Researcher: The target is a peptidase from an unclassified Planktothrix, possibly just one domain of it: MVINTGDVTKTLPPQVDTKVRETVAKETGVIAKDIKIVEARQQTWPDTCLGLATTDEICGQMLVPGWRVVVSDGRQTWVYRTDIQGRIIRLESSELIFNINYD

The starting antibody Fv is: VH: EVQLLESGGGLVQPGGSLRLSCAASGFTFSSYGMSWVRQAPGKGLEWVSAIFTIGGKIYYADSVKGRFTISRDNSKNTLYLQMNSLRDEDTAVYYCAKLEVLRGVQTFADWGQGTLVTVSS VL: DIQMTQSPSSLSASVGDRVTITCQASQDIESALNWYQQRPGKAPKLLIFEASSLQTGVPSRFSGSGSGTDFTFTISSLQPEDIATYYCQQNWDYPLTFGQGTKLEIK

Co-folded model of the target and the binder:
């Protein structure tokens, strides 16, 4: 049996990689060449809102295999949650980076 | 059908101010970046500014930085451009454009009809 | 800033002619180039993105090619409705910039 194991934390499927990059570009305007995927971890989410439901949002109550993806442009990071195929993508958080070598 | 309708143009003296609006419909406004692009009479296109949906990401051309402010009101599906300290070289038709990412490339996918701003004594 | 230089600035051609417009970037922009059509008195319209990909609903007589610094836009068989000014635009870095435009007229 050939198993593609949980060692995919740094090996995002190409389809998901593409959709995350497109989502970042669409939402932030960062030029494609500056978008770097810093980290990717396979993770199972508690519902179809990937554990990020707002107060009034209705989510399917089922476990959703997916990804937690950290993206950066060198000045900010964004953390996205996805399902396994990248059909659902939600922003978890964003923050500015302090970097002494930023120049 | 995507529709973008600019308004607020007109005649203004140098040093004056105007606020342009762009009413959007036919798409989920809050999901897309928006841009202003201008065209001086008889001249080419010049990108002015863009505003995106996350973290208040905003970009300006150097020629307008500090004088123009782009903003949006997602509850009203409306994009704005506040133009202050207007100069003769700001005379142009101002277009509202919806930004779309196509295979990782940002494009000005849909455009309004434009609104004319004339800066003249 | 990345400067985009189009050639020619204007041209006249007959219906059915093959038309070629070039666009040169002041630095390597890979394939981060879009083409727009602006008919007289109208807003611009996206025709081609990523140098060679045709936008949905755009006739197949339009095409684009190139990468790096040198790009080509082609109309394989000119039609009367193709009277317009054509612009290239780079999406490699801010500020986003357009070529100066190529005005196309029909003889």
């Amino acid at each position: 049996m050939v198993i593609n194991t949980g060692d995919v934390t740094k090996t995002l499927p190409p389809q998901v990689d593409t959709k995350v990059r497109e989502t970042v570009a669409k939402e932030t305007g960062v030029i494609a060449k500056d978008i770097k995927i810093v980290e990717a971890r396979q993770q199972t989410w508690p519902d179809t809102c990937l554990g990020l439901a707002t107060t009034d949002e209705i989510c399917g109550q089922m476990l959703v295999p997916g990804w937690r993806v950290v993206v950066s442009d060198g000045r900010q990071t964004w953390v996205y949650r996805t399902d396994i195929q990248g059909r659902i993508i939600r922003l978890e958080s964003s923050e500015l980076i302090f970097n002494i070598n930023y120049d | 059908e995507v529709q973008l309708l600019e308004s607020g143009g007109g005649l203004v003296q140098p040093g004056g101010s105007l606020r342009l609006s762009c009413a959007a419909s036919g798409f989920t406004f809050s999901s897309y970046g928006m841009s202003w692009v201008r065209q001086a009479p008889g001249k080419g296109l010049e990108w002015v500014s863009a505003i995106f949906t996350i973290g208040g990401k905003i970009y300006y051309a150097d020629s307008v930085k500090g004088r123009f402010t782009i903003s949006r009101d997602n509850s009203k599906n409306t994009l704005y451009l506040q133009m202050n300290s207007l100069r003769d070289e700001d005379t142009a038709v101002y277009y509202c454009a919806k930004l779309e990412v196509l295979r990782g490339v940002q494009t000005f996918a849909d455009w309004g009809q434009g609104t004319l701003v004339t800066v003249s004594s | 800033d990345i400067q985009m230089t189009q050639s020619p600035s204007s041209l006249s051609a007959s219906v059915g002619d093959r038309v070629t417009i070039t666009c040169q970037a002041s630095q390597d922009i890979e394939s981060a180039l879009n083409w727009y059509q602006q008919r007289p008195g109208k807003a611009p319209k996206l025709l081609i993105f990523e140098a060679s990909s045709l936008q949905t609903g755009v006739p197949s007589r339009f095409s684009g090619s190139g990468s790096g610094t040198d790009f080509t836009f082609t109309i394989s068989s000119l039609q009367p409705e193709d009277i317009a000014t054509y612009y290239c635009q780079q999406n490699w870095d801010y500020p986003l910039t357009f070529g100066q435009g190529t005005k196309l007229e029909i003889k």

Modeller: All structures here are computed rather than measured, as is every verdict on whether a mutation helps, harms or preserves binding.

Researcher: Numbering sequentially along each chain, with H: for heavy and L: for light, the first round is H:G33S. This CDR-H1 glycine just grazes target K26.

Modeller: Predicted binding is sharply reduced, and no reliable complex emerges. Even a small side chain may crowd the target's helix.

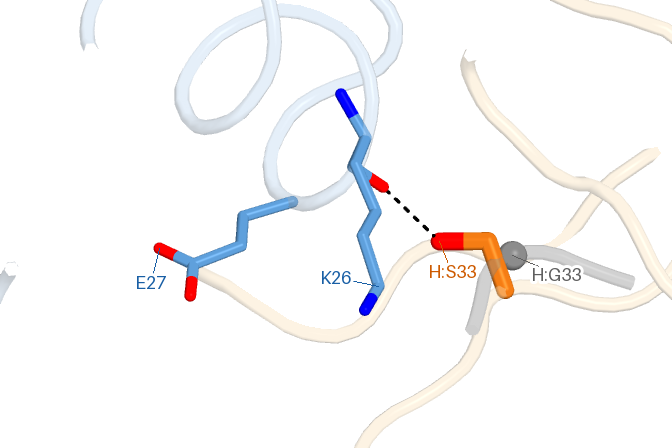
H:G33S near target K26 and E27, with the old residue gray, the new one orange and the target blue. Only one of the repeated predictions is pictured each time, with dashes for its possible hydrogen bonds; the discussion ignores those that don't recur across predictions.

Researcher: What about H:G33K, at the same glycine beside target K26?

Modeller: Predicted affinity falls steeply, leaving the binding mode uncertain. Lysine probably lacks room too, and it brings positive charge toward the target's lysine.

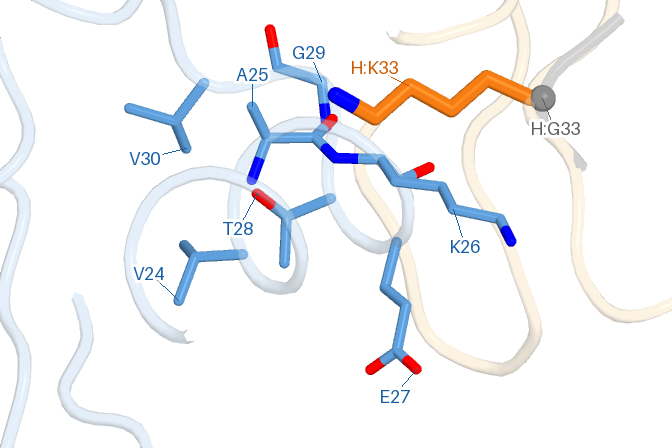
H:G33K overlaid on the parent pose, near target V24 to V30.

Researcher: L:Y94R changes a CDR-L3 tyrosine that hydrogen-bonds to the backbone of target G29 and rests against target I31.

Modeller: This is expected to be a much weaker binder, with no dependable placement. A flexible, charged chain seems a poor substitute for a ring against isoleucine.

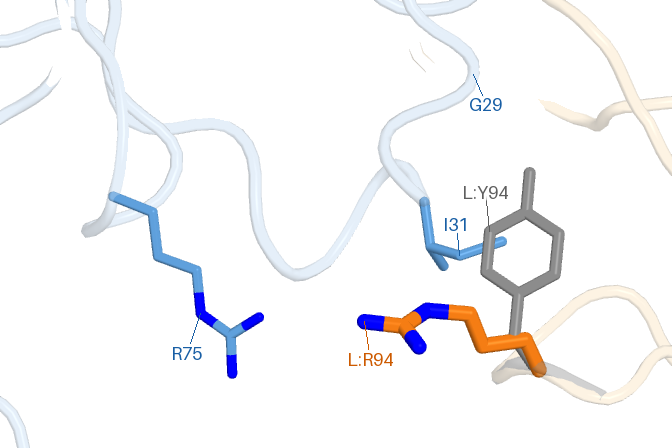
L:Y94R overlaid on the parent pose, near target G29, I31 and R75.

Researcher: And H:F52L? That CDR-H2 phenylalanine lies across target E27, T28 and G29.

Modeller: It is predicted to destabilize the complex severely, and the pose is unresolved. Leucine is also hydrophobic, so the ring's broad, flat shape may be what counts.

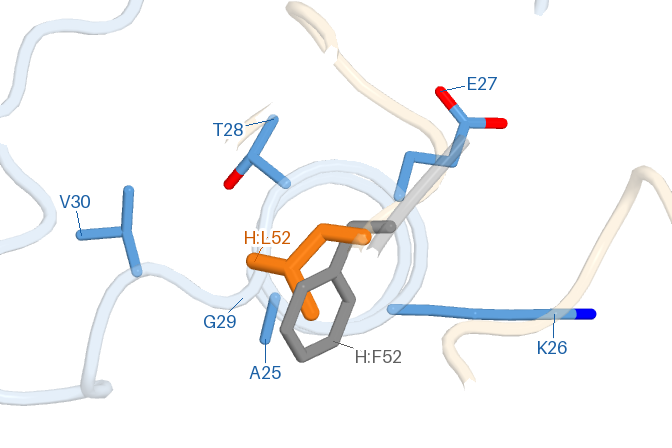
H:F52L overlaid on the parent pose, near target A25 to V30.

Researcher: How does L:Y94K fare, replacing the tyrosine that meets target G29 and I31?

Modeller: Predicted binding is greatly reduced, without a trustworthy structure. Lysine can donate a hydrogen bond, but presumably cannot reproduce the ring's packing.

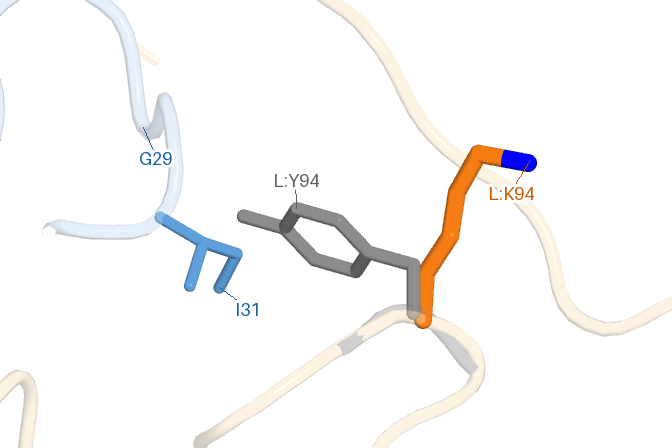
L:Y94K overlaid on the parent pose, near target G29 and I31.

Researcher: H:G33R returns to the glycine that brushes target K26.

Modeller: Predicted affinity drops heavily, and the docking is uncertain. Since serine, lysine and arginine all do this, lack of space or a need for glycine's backbone freedom is a likelier cause than charge.

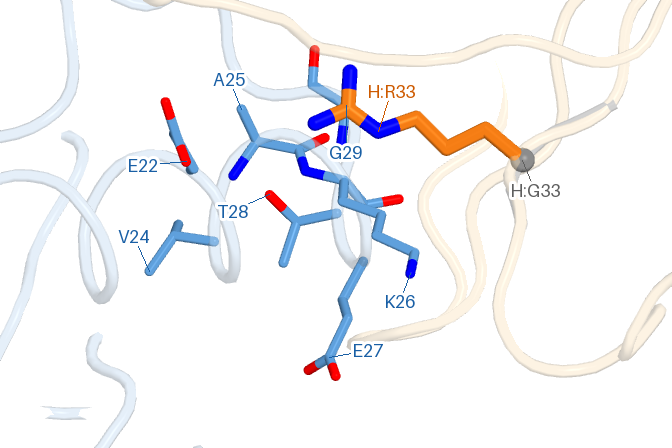
H:G33R overlaid on the parent pose, near target E22 and V24 to G29.

Researcher: Does L:Y94S change things? It keeps a hydroxyl where tyrosine touches target G29 and I31.

Modeller: A far weaker binder is expected, with no clear pose. Serine is probably too short to reach the backbone or cover the isoleucine.

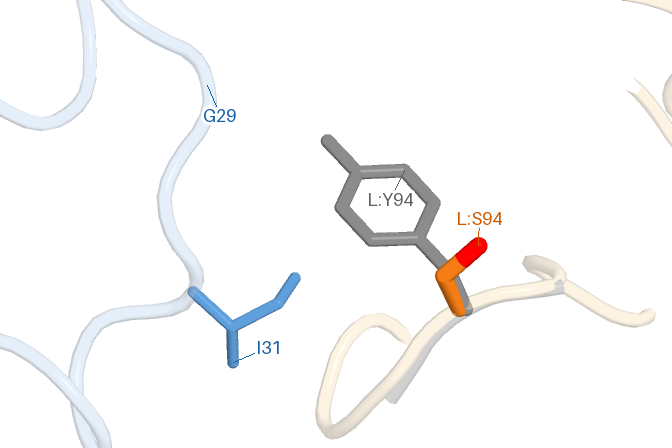
L:Y94S overlaid on the parent pose, near target G29 and I31.

Researcher: What does H:F52K do, in place of the ring over target E27 to G29?

Modeller: The mutation is predicted to destabilize the complex badly, and its geometry cannot be trusted. Any attraction to target E27 apparently fails to repay the lost ring.

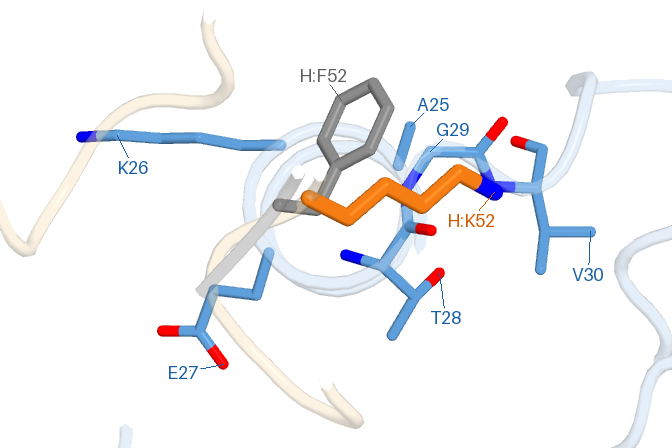
H:F52K overlaid on the parent pose, near target A25 to V30.

Researcher: H:K57R alters a CDR-H2 lysine that leans on target T28 and forms a salt bridge with target D73.

Modeller: Predicted binding is greatly improved, and this becomes the parent sequence. Arginine keeps both contacts, adds hydrogen bonds to target Q76 and the T28 backbone, and lies against target W78. Its flat guanidinium group, with several donors, plausibly ties the helix to the neighbouring strand, outweighing the like charge of nearby target R75.

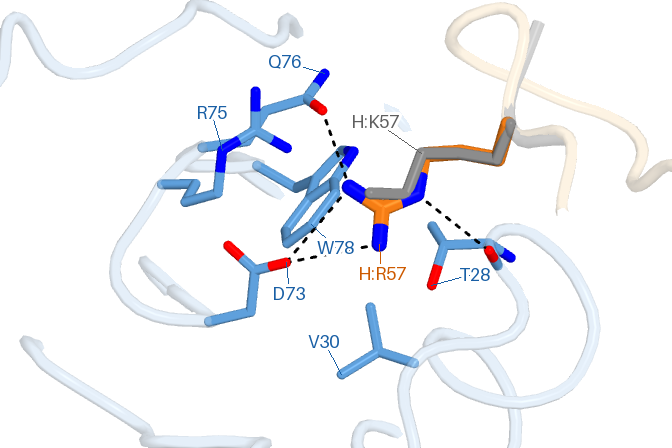
H:K57R among target T28, V30, D73, R75, Q76 and W78.

Researcher: On that parent, what about L:Y94T, at the tyrosine contacting target G29 and I31?

Modeller: Predicted affinity falls a long way, and no convincing complex forms. Threonine's extra methyl group probably leaves it as short of reach as serine.

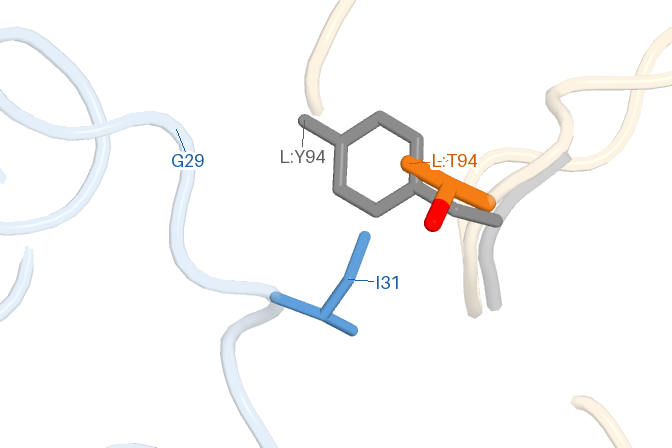
L:Y94T overlaid on the parent pose, near target G29 and I31.

Researcher: And L:Y94H, putting a different ring against target G29 and I31?

Modeller: Predicted binding is reduced, though less drastically. Histidine retains the backbone hydrogen bond and the isoleucine contact, while L:D93 now touches target K33. The contacts don't explain the decline, but the smaller, more polar ring may fit less well.

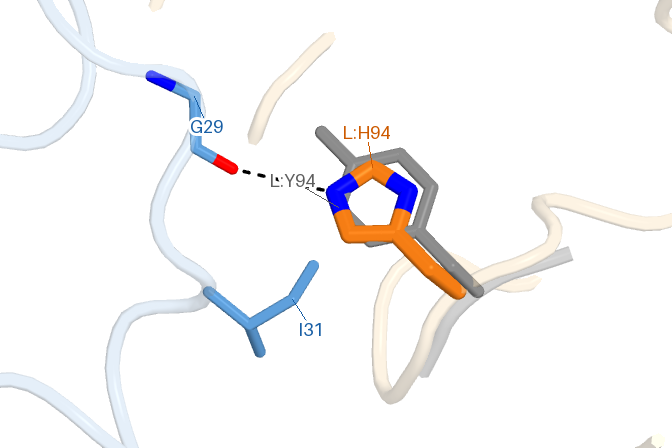
L:Y94H beside target G29 and I31.

Researcher: H:T53N changes a CDR-H2 threonine whose main chain and side chain both hydrogen-bond to the backbone of target E27.

Modeller: It is expected to be a much weaker binder. The main-chain bond survives, but the side chain now merely presses against E27, and H:Q106 gains contact with target G29. Asparagine may be the wrong size or shape for such a close approach.

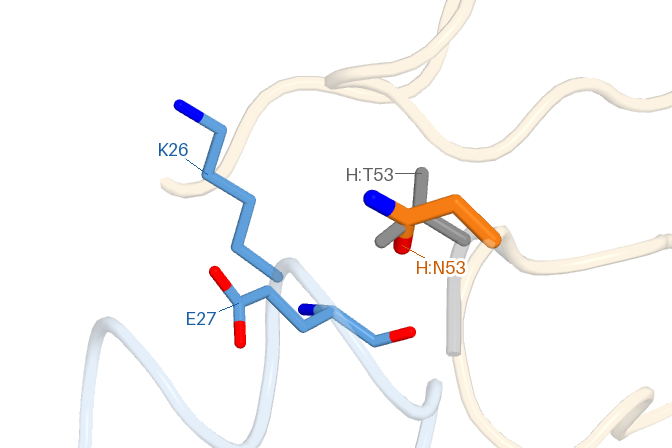
H:T53N beside target K26 and E27.

Researcher: What happens with H:G55S? This CDR-H2 glycine has no persistent contact with the target.

Modeller: Predicted affinity rises, so the parent sequence now carries H:K57R+H:G55S. Serine makes no lasting contact either, and H:T53 loses its side-chain bond to target E27, so that bond looks dispensable. The contacts leave the gain unexplained; serine might steady the loop.

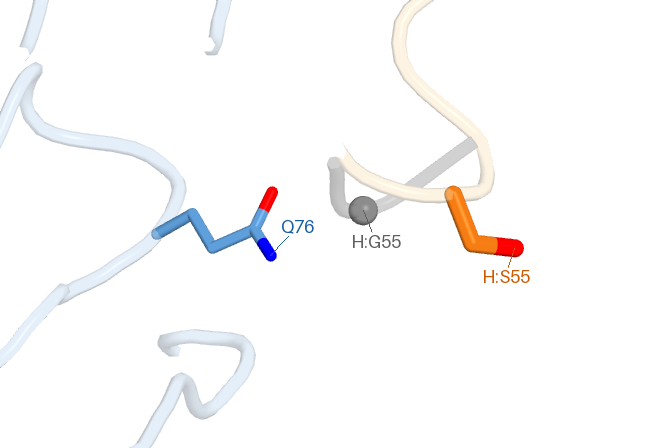
H:G55S near target Q76.

Researcher: H:Y59H replaces a CDR-H2 tyrosine that hydrogen-bonds to the backbone of target T28 and sits against target G29.

Modeller: Predicted binding is essentially unchanged, and the parent stays. Histidine loses the bond and only skims G29, suggesting these contacts contribute little.

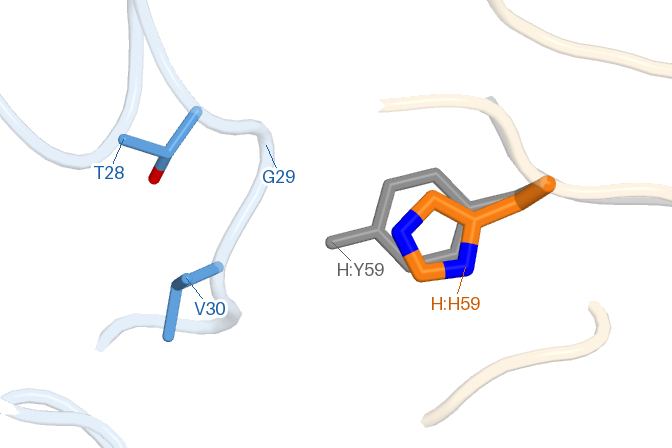
H:Y59H beside target T28, G29 and V30.

Researcher: And H:Y59F, removing just the hydroxyl that bonds to target T28?

Modeller: Predicted affinity holds about level, so tyrosine is kept. Phenylalanine still covers target G29, and the missing hydrogen bond again appears to cost little.

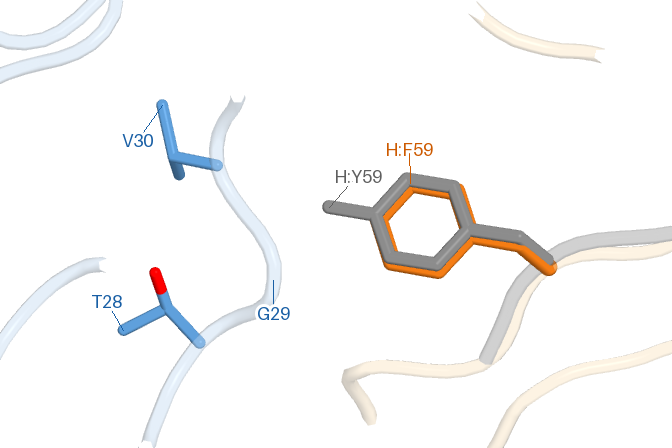
H:Y59F beside target T28, G29 and V30.

Researcher: L:Y94E puts an acid in place of the tyrosine at target G29 and I31.

Modeller: That is predicted to destabilize the complex strongly, with no credible arrangement. A carboxylate cannot donate a hydrogen bond and is costly to bury against isoleucine. Either charge fares poorly here, which points to the missing ring.

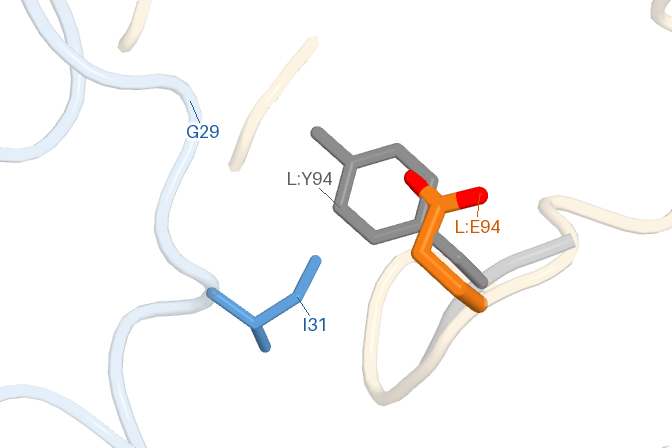
L:Y94E overlaid on the parent pose, near target G29 and I31.

Researcher: What about H:Q106L in CDR-H3? In the current parent, this glutamine hydrogen-bonds to the backbone of target A25.

Modeller: Predicted binding stays about the same, and the mutation is not retained. Leucine makes no sustained contact, while H:F52 picks up contact with target E27. The glutamine, which initially bonded to target G29 and V30, may be too loosely held to matter much.

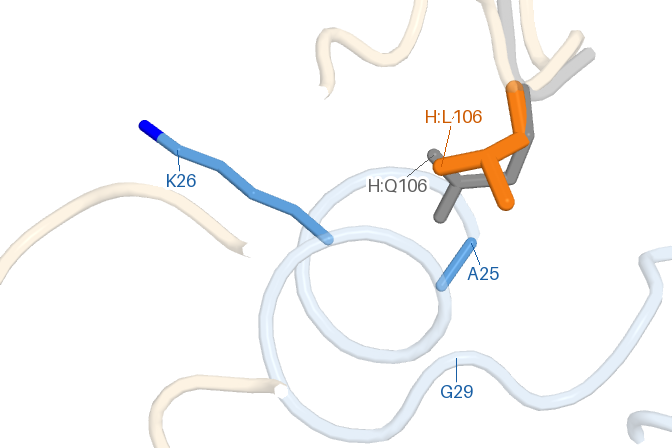
H:Q106L near target A25, K26 and G29.

Researcher: H:F52N swaps out the phenylalanine, which now rests on target T28 and G29.

Modeller: Predicted binding is severely reduced, and the pose is undetermined. Like leucine and lysine, asparagine lacks the aromatic face that probably lies flat over the target's glycine.

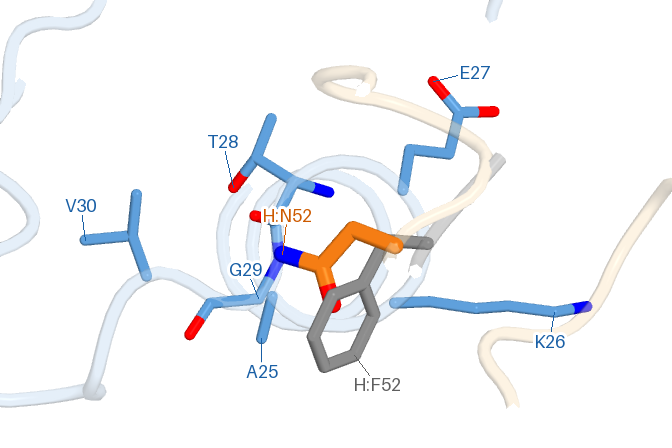
H:F52N overlaid on the parent pose, near target A25 to V30.

Researcher: Which design comes out best?

Modeller: H:G55S+H:K57R, expected to be a much stronger binder than the start, with a confidently modelled interface: VH: EVQLLESGGGLVQPGGSLRLSCAASGFTFSSYGMSWVRQAPGKGLEWVSAIFTISGRIYYADSVKGRFTISRDNSKNTLYLQMNSLRDEDTAVYYCAKLEVLRGVQTFADWGQGTLVTVSS VL: DIQMTQSPSSLSASVGDRVTITCQASQDIESALNWYQQRPGKAPKLLIFEASSLQTGVPSRFSGSGSGTDFTFTISSLQPEDIATYYCQQNWDYPLTFGQGTKLEIK

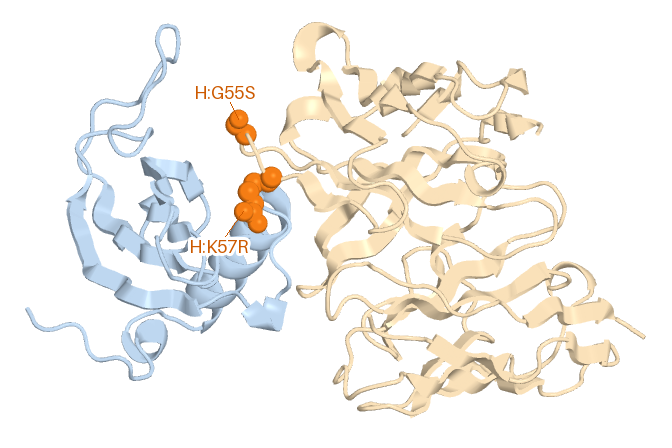
The final complex, with the target pale blue, the binder pale orange and the H:G55S and H:K57R side chains as orange spheres.

Researcher: What does this target want from a binder?

Modeller: The predictions favor a close fit around the helix end and loop at target E27 to I31, where backbone hydrogen bonds and flat rings dominate. They favor phenylalanine at H:52 over target T28 and G29, and tyrosine at L:94 reaching target G29 and I31. Arginine at H:57 links target T28, Q76 and W78, although its salt bridge to target D73 is absent from the final model. Glycine suits H:33, threonine suits H:53, and serine at H:55 seems to help indirectly.

H:I54 joins H:T53 in bonding to the backbone of target E27 and also touches target L91. H:Y32 and H:V101 lie against the helix, and L:W92 against target K33, but these positions and H:I54 are untested. H:Y59 and H:Q106 tolerate the replacements tried, so a modelled hydrogen bond need not be an important one. The predictions argue against adding a side chain at H:33, putting asparagine at H:53, or giving up the ring at H:52 or L:94.